Q: The target is glutamyl-tRNA amidotransferase from Candidatus Falkowbacteria.

Target sequence: MTTKQQILDDFIKAYKEKNEIKKRTLESIKSEILVFEKQKEGNEACPEKLAEILKSMAKKRREAIEAFEAAGRTELAQREKEELAIIKSYLPEQLSAAQVREAVERIVSENGFGKADFGKAMGAVMAELNGQAEGTLVAGVLKELLAA

Starting minibinder: SGEYESFDEYLRELRRREEEFERRVRDLKRRLRRGEDPERLIDEAEEAFEQFGTDATRDLFAKLLLAIAAQ

Structure prediction before any mutation:
């Protein structure tokens, strides 16, 4: 998982390499980390929280890409796609719905989880998938599986 | 983008950039209503965002471009 220090180190590297898009993207990530950490005493951008920040930033890029393409501004959309790709390189690759279902089925079967074990099963699946799947998707699949 | 001596200094600079971009958006919207060339307005919006944009104003920029393109 990506750490705050990795972001800082990569920013310096991008600056030295004169990679302007990567430098600007990493500067934006630094900014969001700083804002989060200063909102409340004790906030720390641990790897898990950093992943949440990065997912929010990625969503903003996807929405901007849609708008730029609708406006006929393909070069702007391309620059946003490049920023999006950089942001996504710091996130774990997301599993497909089929991959999530297969993993949930395997974990439930291996542990013998039943209806009374929803919380334990949810925890076990989310721990094994390590942020590669949304909790709502896993919960939905798990509810279906355990109701059968 | 540079180093800042305190969190308060960083926030003031961030807010200053956002306020300048917001002013530029209001001006561009006014000029759009007056019938200025949409392609020129898009170019100026892009320049303003390049200079003053932040992650917080990205949505405002996208909405501005959609409004200009709808002309």
């Amino acid at each position: 998982m990506t750490t705050k220090q990795q972001i800082l180190d990569d920013f310096i590297k991008a600056y030295k390499e004169k990679n302007e898009i990567k430098k600007r993207t990493l500067e934006s990530i630094k900014s969001e980390i700083l804002v989060f950490e200063k909102q409340k005493e004790g906030n720390e951008a641990c790897p898990e929280k950093l992943a949440e920040i990065l997912k929010s930033m990625a969503k903003k890029r996807r929405e901007a890409i849609e708008a730029f393409e609708a406006a006929g501004r393909t070069e702007l959309a391309q620059r946003e796609k490049e920023e999006l790709a950089i942001i996504k390189s710091y996130l774990p690759e997301q599993l497909s719905a089929a991959q999530v279902r297969e993993a949930v089925e395997r974990i439930v079967s291996e542990n013998g989880f039943g209806k009374a074990d929803f919380g334990k099963a949810m925890g076990a699946v989310m721990a094994e998938l390590n942020g590669q799947a949304e909790g709502t998707l896993v919960a939905g699949v798990l509810k279906e599986l355990l109701a059968a | 983008s540079g180093e800042y001596e305190s969190f308060d200094e960083y926030l003031r600079e961030l807010r200053r950039r956002e306020e300048e971009f917001e002013r530029r958006v209001r001006d561009l919207k006014r000029r759009l209503r007056r019938g200025e060339d949409p392609e020129r307005l898009i170019d100026e919006a892009e320049e303003a965002f390049e200079q003053f944009g932040t992650d917080a104003t990205r949505d405002l920029f996208a909405k501005l471009l959609l409004a200009i393109a709808a002309q």

A: All structures and binding effects here are predictions, and none of these binders has been made or tested.

Q: What does E46→R do, in the binder's second helix?

A: It is computed to be unfavorable. E46 forms a salt bridge with target R73 and rests against L76. Arginine would bring a positive charge toward R73, so repulsion is plausible, but the variant cannot be placed reliably on the target and its contacts are unknown.

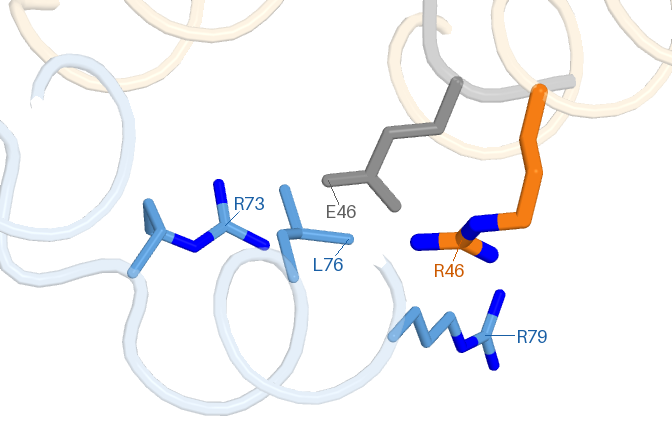
E46→R near target R73, L76 and R79, with the old side chain gray, the new one orange and target residues blue. Dashes in these pictures mark polar contacts in a single prediction; the text follows the consensus of the predictions, so the two can differ.

Q: And R58→E, in the third helix?

A: This variant is predicted to bind worse. R58 lies against target K60, R61 and A64 and, despite the nearby positive charge of R61, forms salt bridges with E80 and E83. Glutamate probably repels those two acids, though the modelled complex is too uncertain to show it.

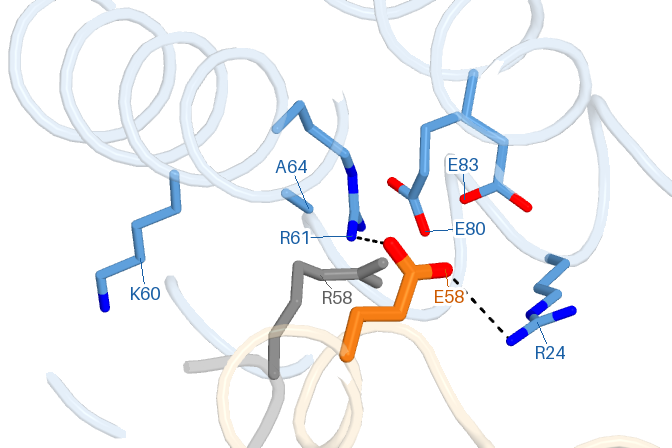
R58→E with target K60, R61, A64, E80 and E83.

Q: How does D55→K fare, on the same helix?

A: The predicted effect is negative. D55 sits near the acidic target E32 but pairs with the basic K60 and R61. Lysine would presumably turn those attractions into repulsion, although no dependable binding arrangement emerges for it.

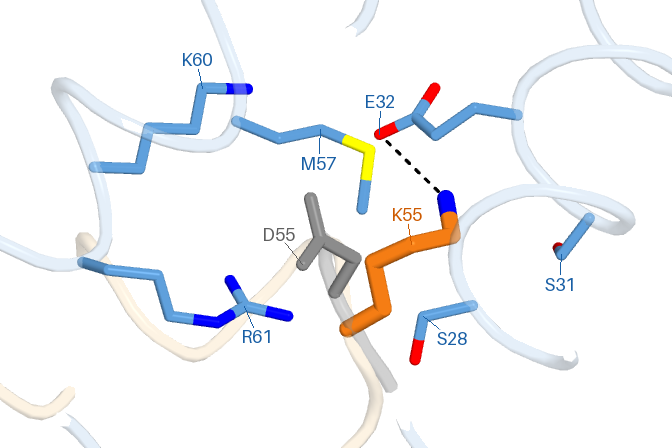
D55→K with target E32, M57, K60 and R61.

Q: What about D55→E?

A: The modelled interface improves, and E55 enters the parent sequence. It keeps the salt bridge to target R61, trades the one to K60 for a backbone hydrogen bond, and settles against E32 and M57. Binder I42 also gains contact with target A71. The extra methylene seems to add packing while preserving a useful charge.

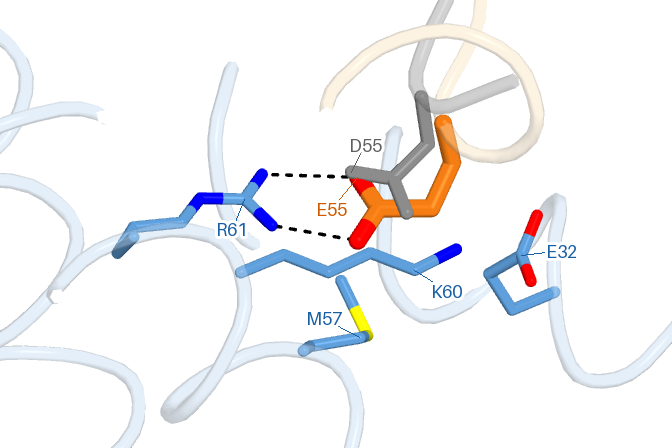
D55→E among target E32, M57, K60 and R61.

Q: What happens with D43→S, in the second helix?

A: It is predicted to be damaging, so D43 stays. The aspartate forms a salt bridge with target R73, whereas the short, neutral serine makes no lasting contact with the target. Losing that charge pair is the likely cost.

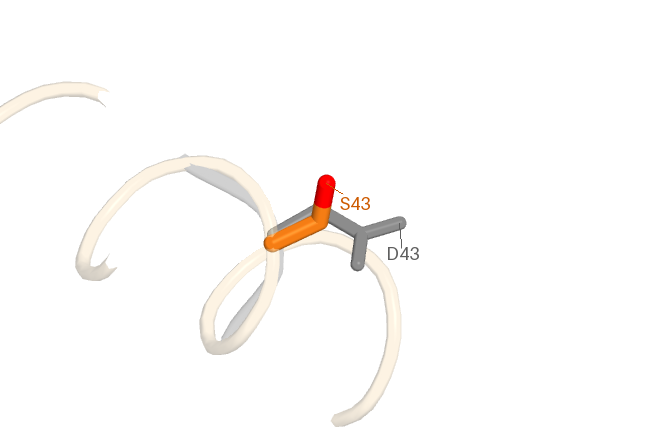
D43→S, with the old binder overlaid on the new pose and no target residue near enough to draw.

Q: And D59→S, in the third helix?

A: This variant is predicted to bind far better and becomes the parent sequence. D59 only grazes target E63, while serine forms a hydrogen bond with it. Binder E55 also gains packing against target K60, and binder L66 against target E66. A small hydroxyl group may suit this spot both by donating that bond and by letting the helix seat more closely.

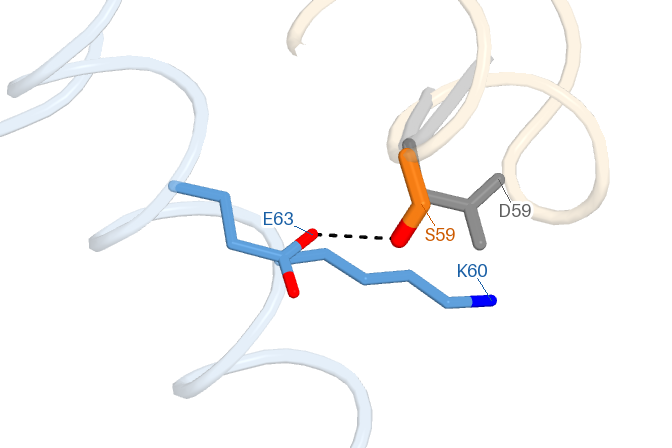
D59→S beside target K60 and E63.

Q: What does D43→E do?

A: The modelled interface deteriorates sharply. Glutamate retains the charge, yet loses the salt bridge to target R73 and finds no stable replacement. Together with the serine variant, this suggests that position 43 needs both aspartate's charge and its length. The contacts do not explain why the loss is so large.

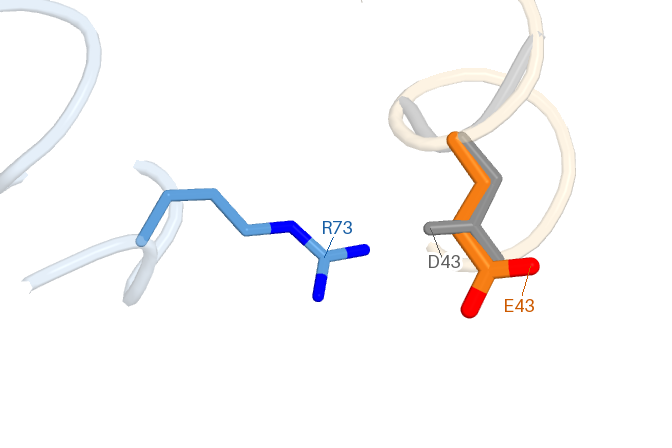
D43→E with target R73.

Q: How about R58→I?

A: That mutation is computed to be unfavorable. In this parent sequence, R58 lies along target K60 and R61 and pairs with E80. Isoleucine merely brushes K60, R61 and A64. Binder A62 gains contact with target A64, but binder I42 and E55 lose their packing on target A71 and K60, respectively, and binder S59 loses its hydrogen bond. A shorter, nonpolar side chain apparently cannot span this site.

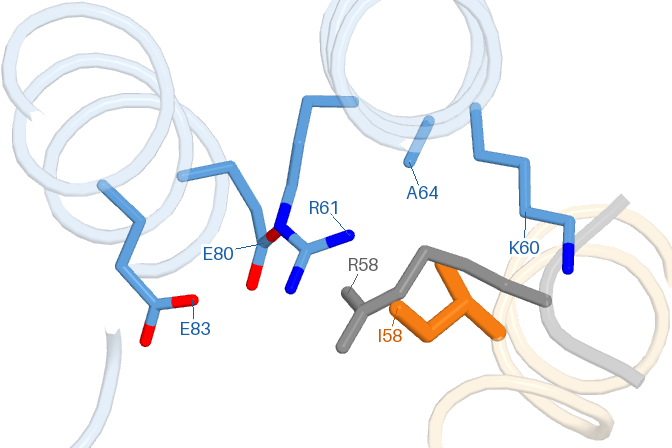
R58→I with target K60, R61, A64, E80 and E83.

Q: What comes of E39→D, in the second helix?

A: The predicted effect is neutral, and E39 stays. Its salt bridge with target R73 fades to a glancing contact with the shorter aspartate. Binder E46 switches its salt bridge from target R73 to R79, binder R58 gains one with target E83, and binder L66 leaves target E66. These shifts may offset one another.

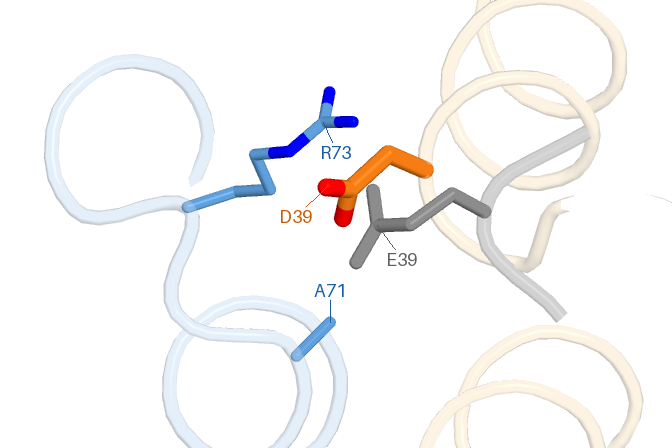
D39 and the original E39 of E39→D, near target A71 and R73.

Q: And E46→I?

A: It is predicted to be advantageous, so I46 joins the parent sequence. Isoleucine gives up the salt bridge to target R73 but keeps the packing against F68, R73 and L76, while binder R58 gains a salt bridge with target E83. The ring of F68, the leucine and the arginine's hydrocarbon stem form a largely nonpolar patch, which probably suits isoleucine better than a charged group.

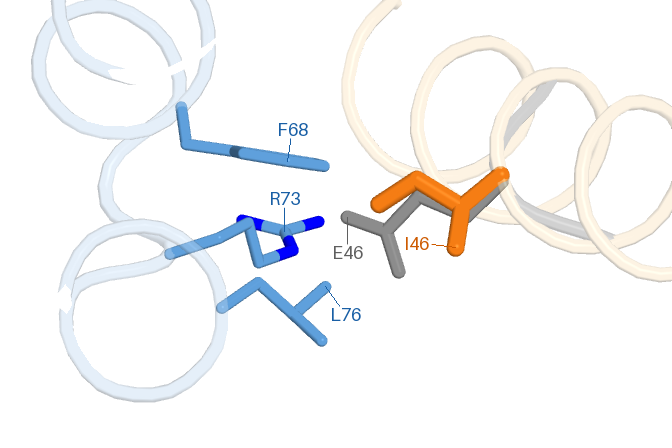
E46→I with target F68, R73 and L76.

Q: What does S59→E change?

A: The mutation is predicted to be tolerated, with no gain, so S59 remains. The hydrogen bond to target E63 gives way to two neighboring negative charges. Charge alone therefore cannot explain aspartate's poor showing here. Perhaps the longer glutamate has more freedom to position its carboxylate.

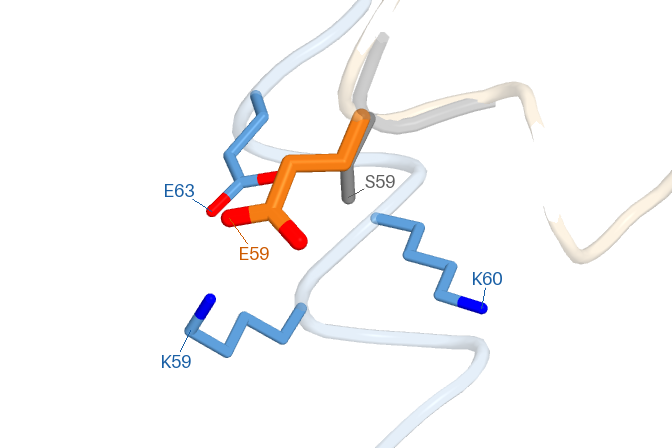
S59→E near target K59, K60 and E63.

Q: How does Y10→R fare, in the first helix?

A: It is predicted to bind about equally well, and Y10 is kept. Tyrosine's hydrogen bond to target S31 is replaced by arginine resting against L34, and binder R58 loses its salt bridge to target E83. Neither lost interaction appears essential.

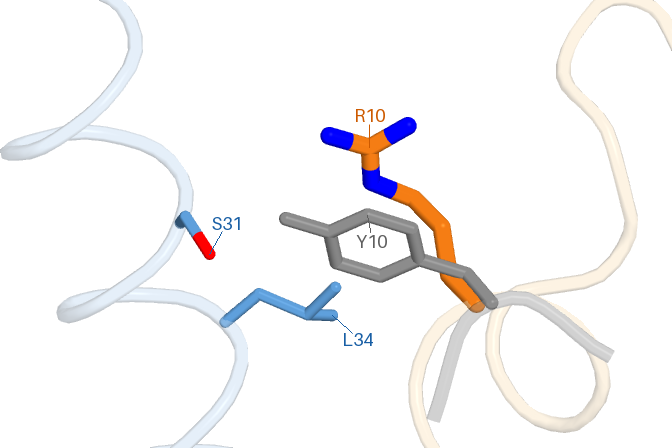
Y10→R with target S31 and L34.

Q: And F7→V, one turn earlier?

A: The modelled interface holds steady, and the parent sequence is unchanged. Valine contacts target L34 and K38, as phenylalanine does, suggesting that a smaller hydrophobic group is enough here.

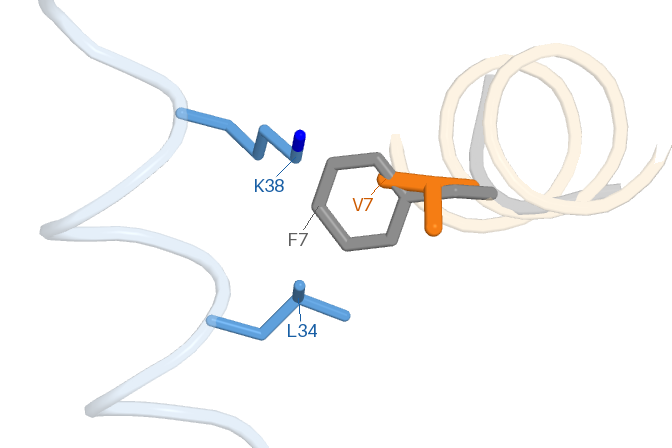
F7→V beside target L34 and K38.

Q: What about I46→S?

A: The predicted effect is negative, so I46 stays. Isoleucine fits against target F68, R73 and L76, whereas serine only skims F68 and L76. This supports the idea that nonpolar bulk is what the patch favors.

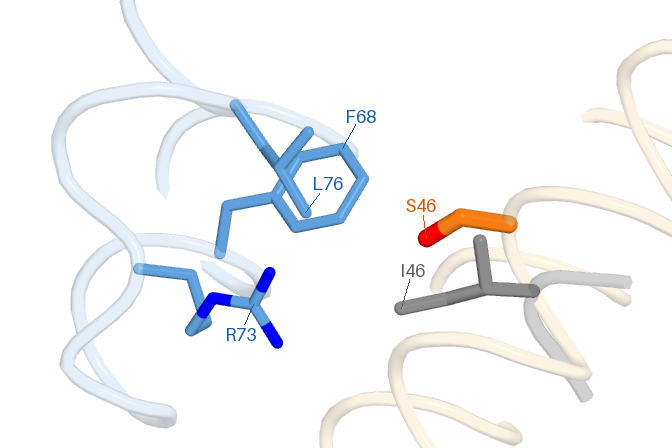
I46→S with target F68, R73 and L76.

Q: What happens with R58→Y?

A: It is computed to be neutral, and R58 is retained. Tyrosine loses the salt bridges to target E80 and E83, but lies against K60, R61, A64 and E80 and hydrogen-bonds to E80. It also removes a positive charge from beside R61. Given the glutamate and isoleucine variants, the position seems to need a long side chain that can donate a hydrogen bond to E80.

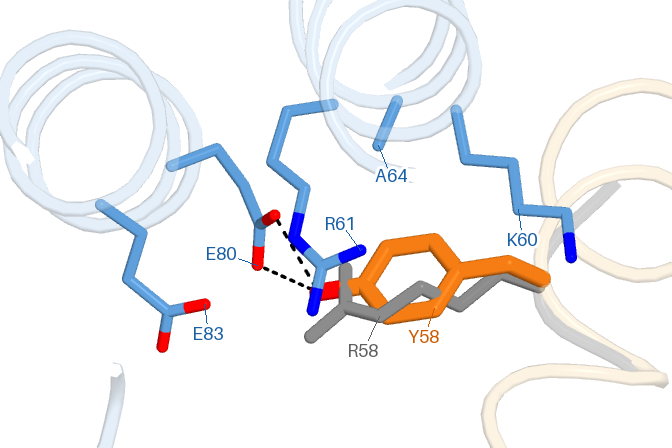
R58→Y among target K60, R61, A64, E80 and E83.

Q: And L11→R, in the first helix?

A: This mutation is predicted to be tolerated but is not carried forward. Leucine's packing against target V35 becomes a faint contact between arginine and target K38, and binder R58 loses its pairing with target E83. The leucine contact probably contributes little.

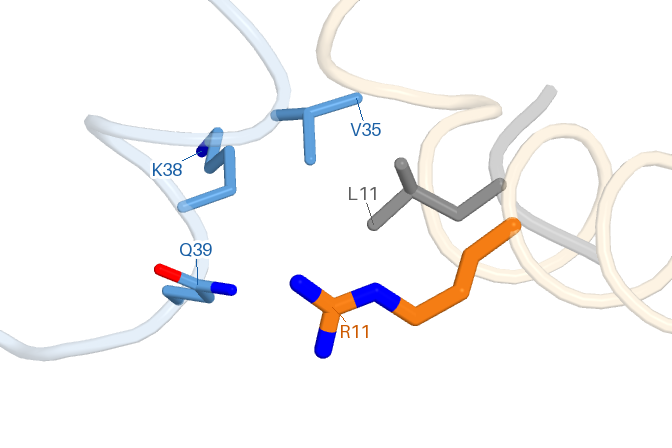
L11→R near target V35, K38 and Q39.

Q: Which design comes out best overall?

A: The one carrying E46→I, D55→E and D59→S, which is predicted to bind far better than the start, with a confidently modelled interface.

Final sequence: SGEYESFDEYLRELRRREEEFERRVRDLKRRLRRGEDPERLIDEAIEAFEQFGTEATRSLFAKLLLAIAAQ

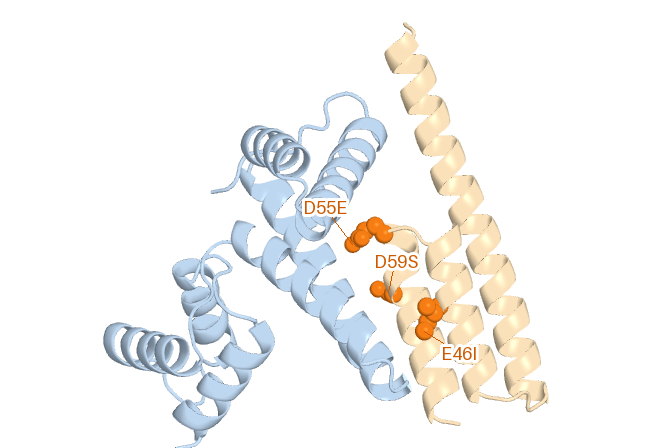
The final complex, with the target pale blue, the binder pale orange and the side chains changed by E46→I, D55→E and D59→S as orange spheres.

Q: What does this target want from a binder?

A: The predictions favor an interface carried by the binder's second and third helices. On the second, they favor aspartate at 43 to pair with target R73, and a hydrophobic side chain at 46 against target F68 and L76. On the third, they favor glutamate at 55 beside target K60 and R61, arginine or tyrosine at 58 reaching target E80, and serine at 59 facing target E63, although glutamate does about as well there. Binder F61, L65, L66 and A69 cover the target stretch from E66 to A71, but no variant probes them. First-helix positions 7, 10 and 11 each tolerate the substitution tried.

The predictions argue against reversing the starting charges at 46, 55 or 58, and against serine or especially glutamate at 43, serine at 46, isoleucine at 58 and aspartate at 59. Length deserves as much care as charge, since swapping aspartate for glutamate is computed to help at 55 and to do serious harm at 43.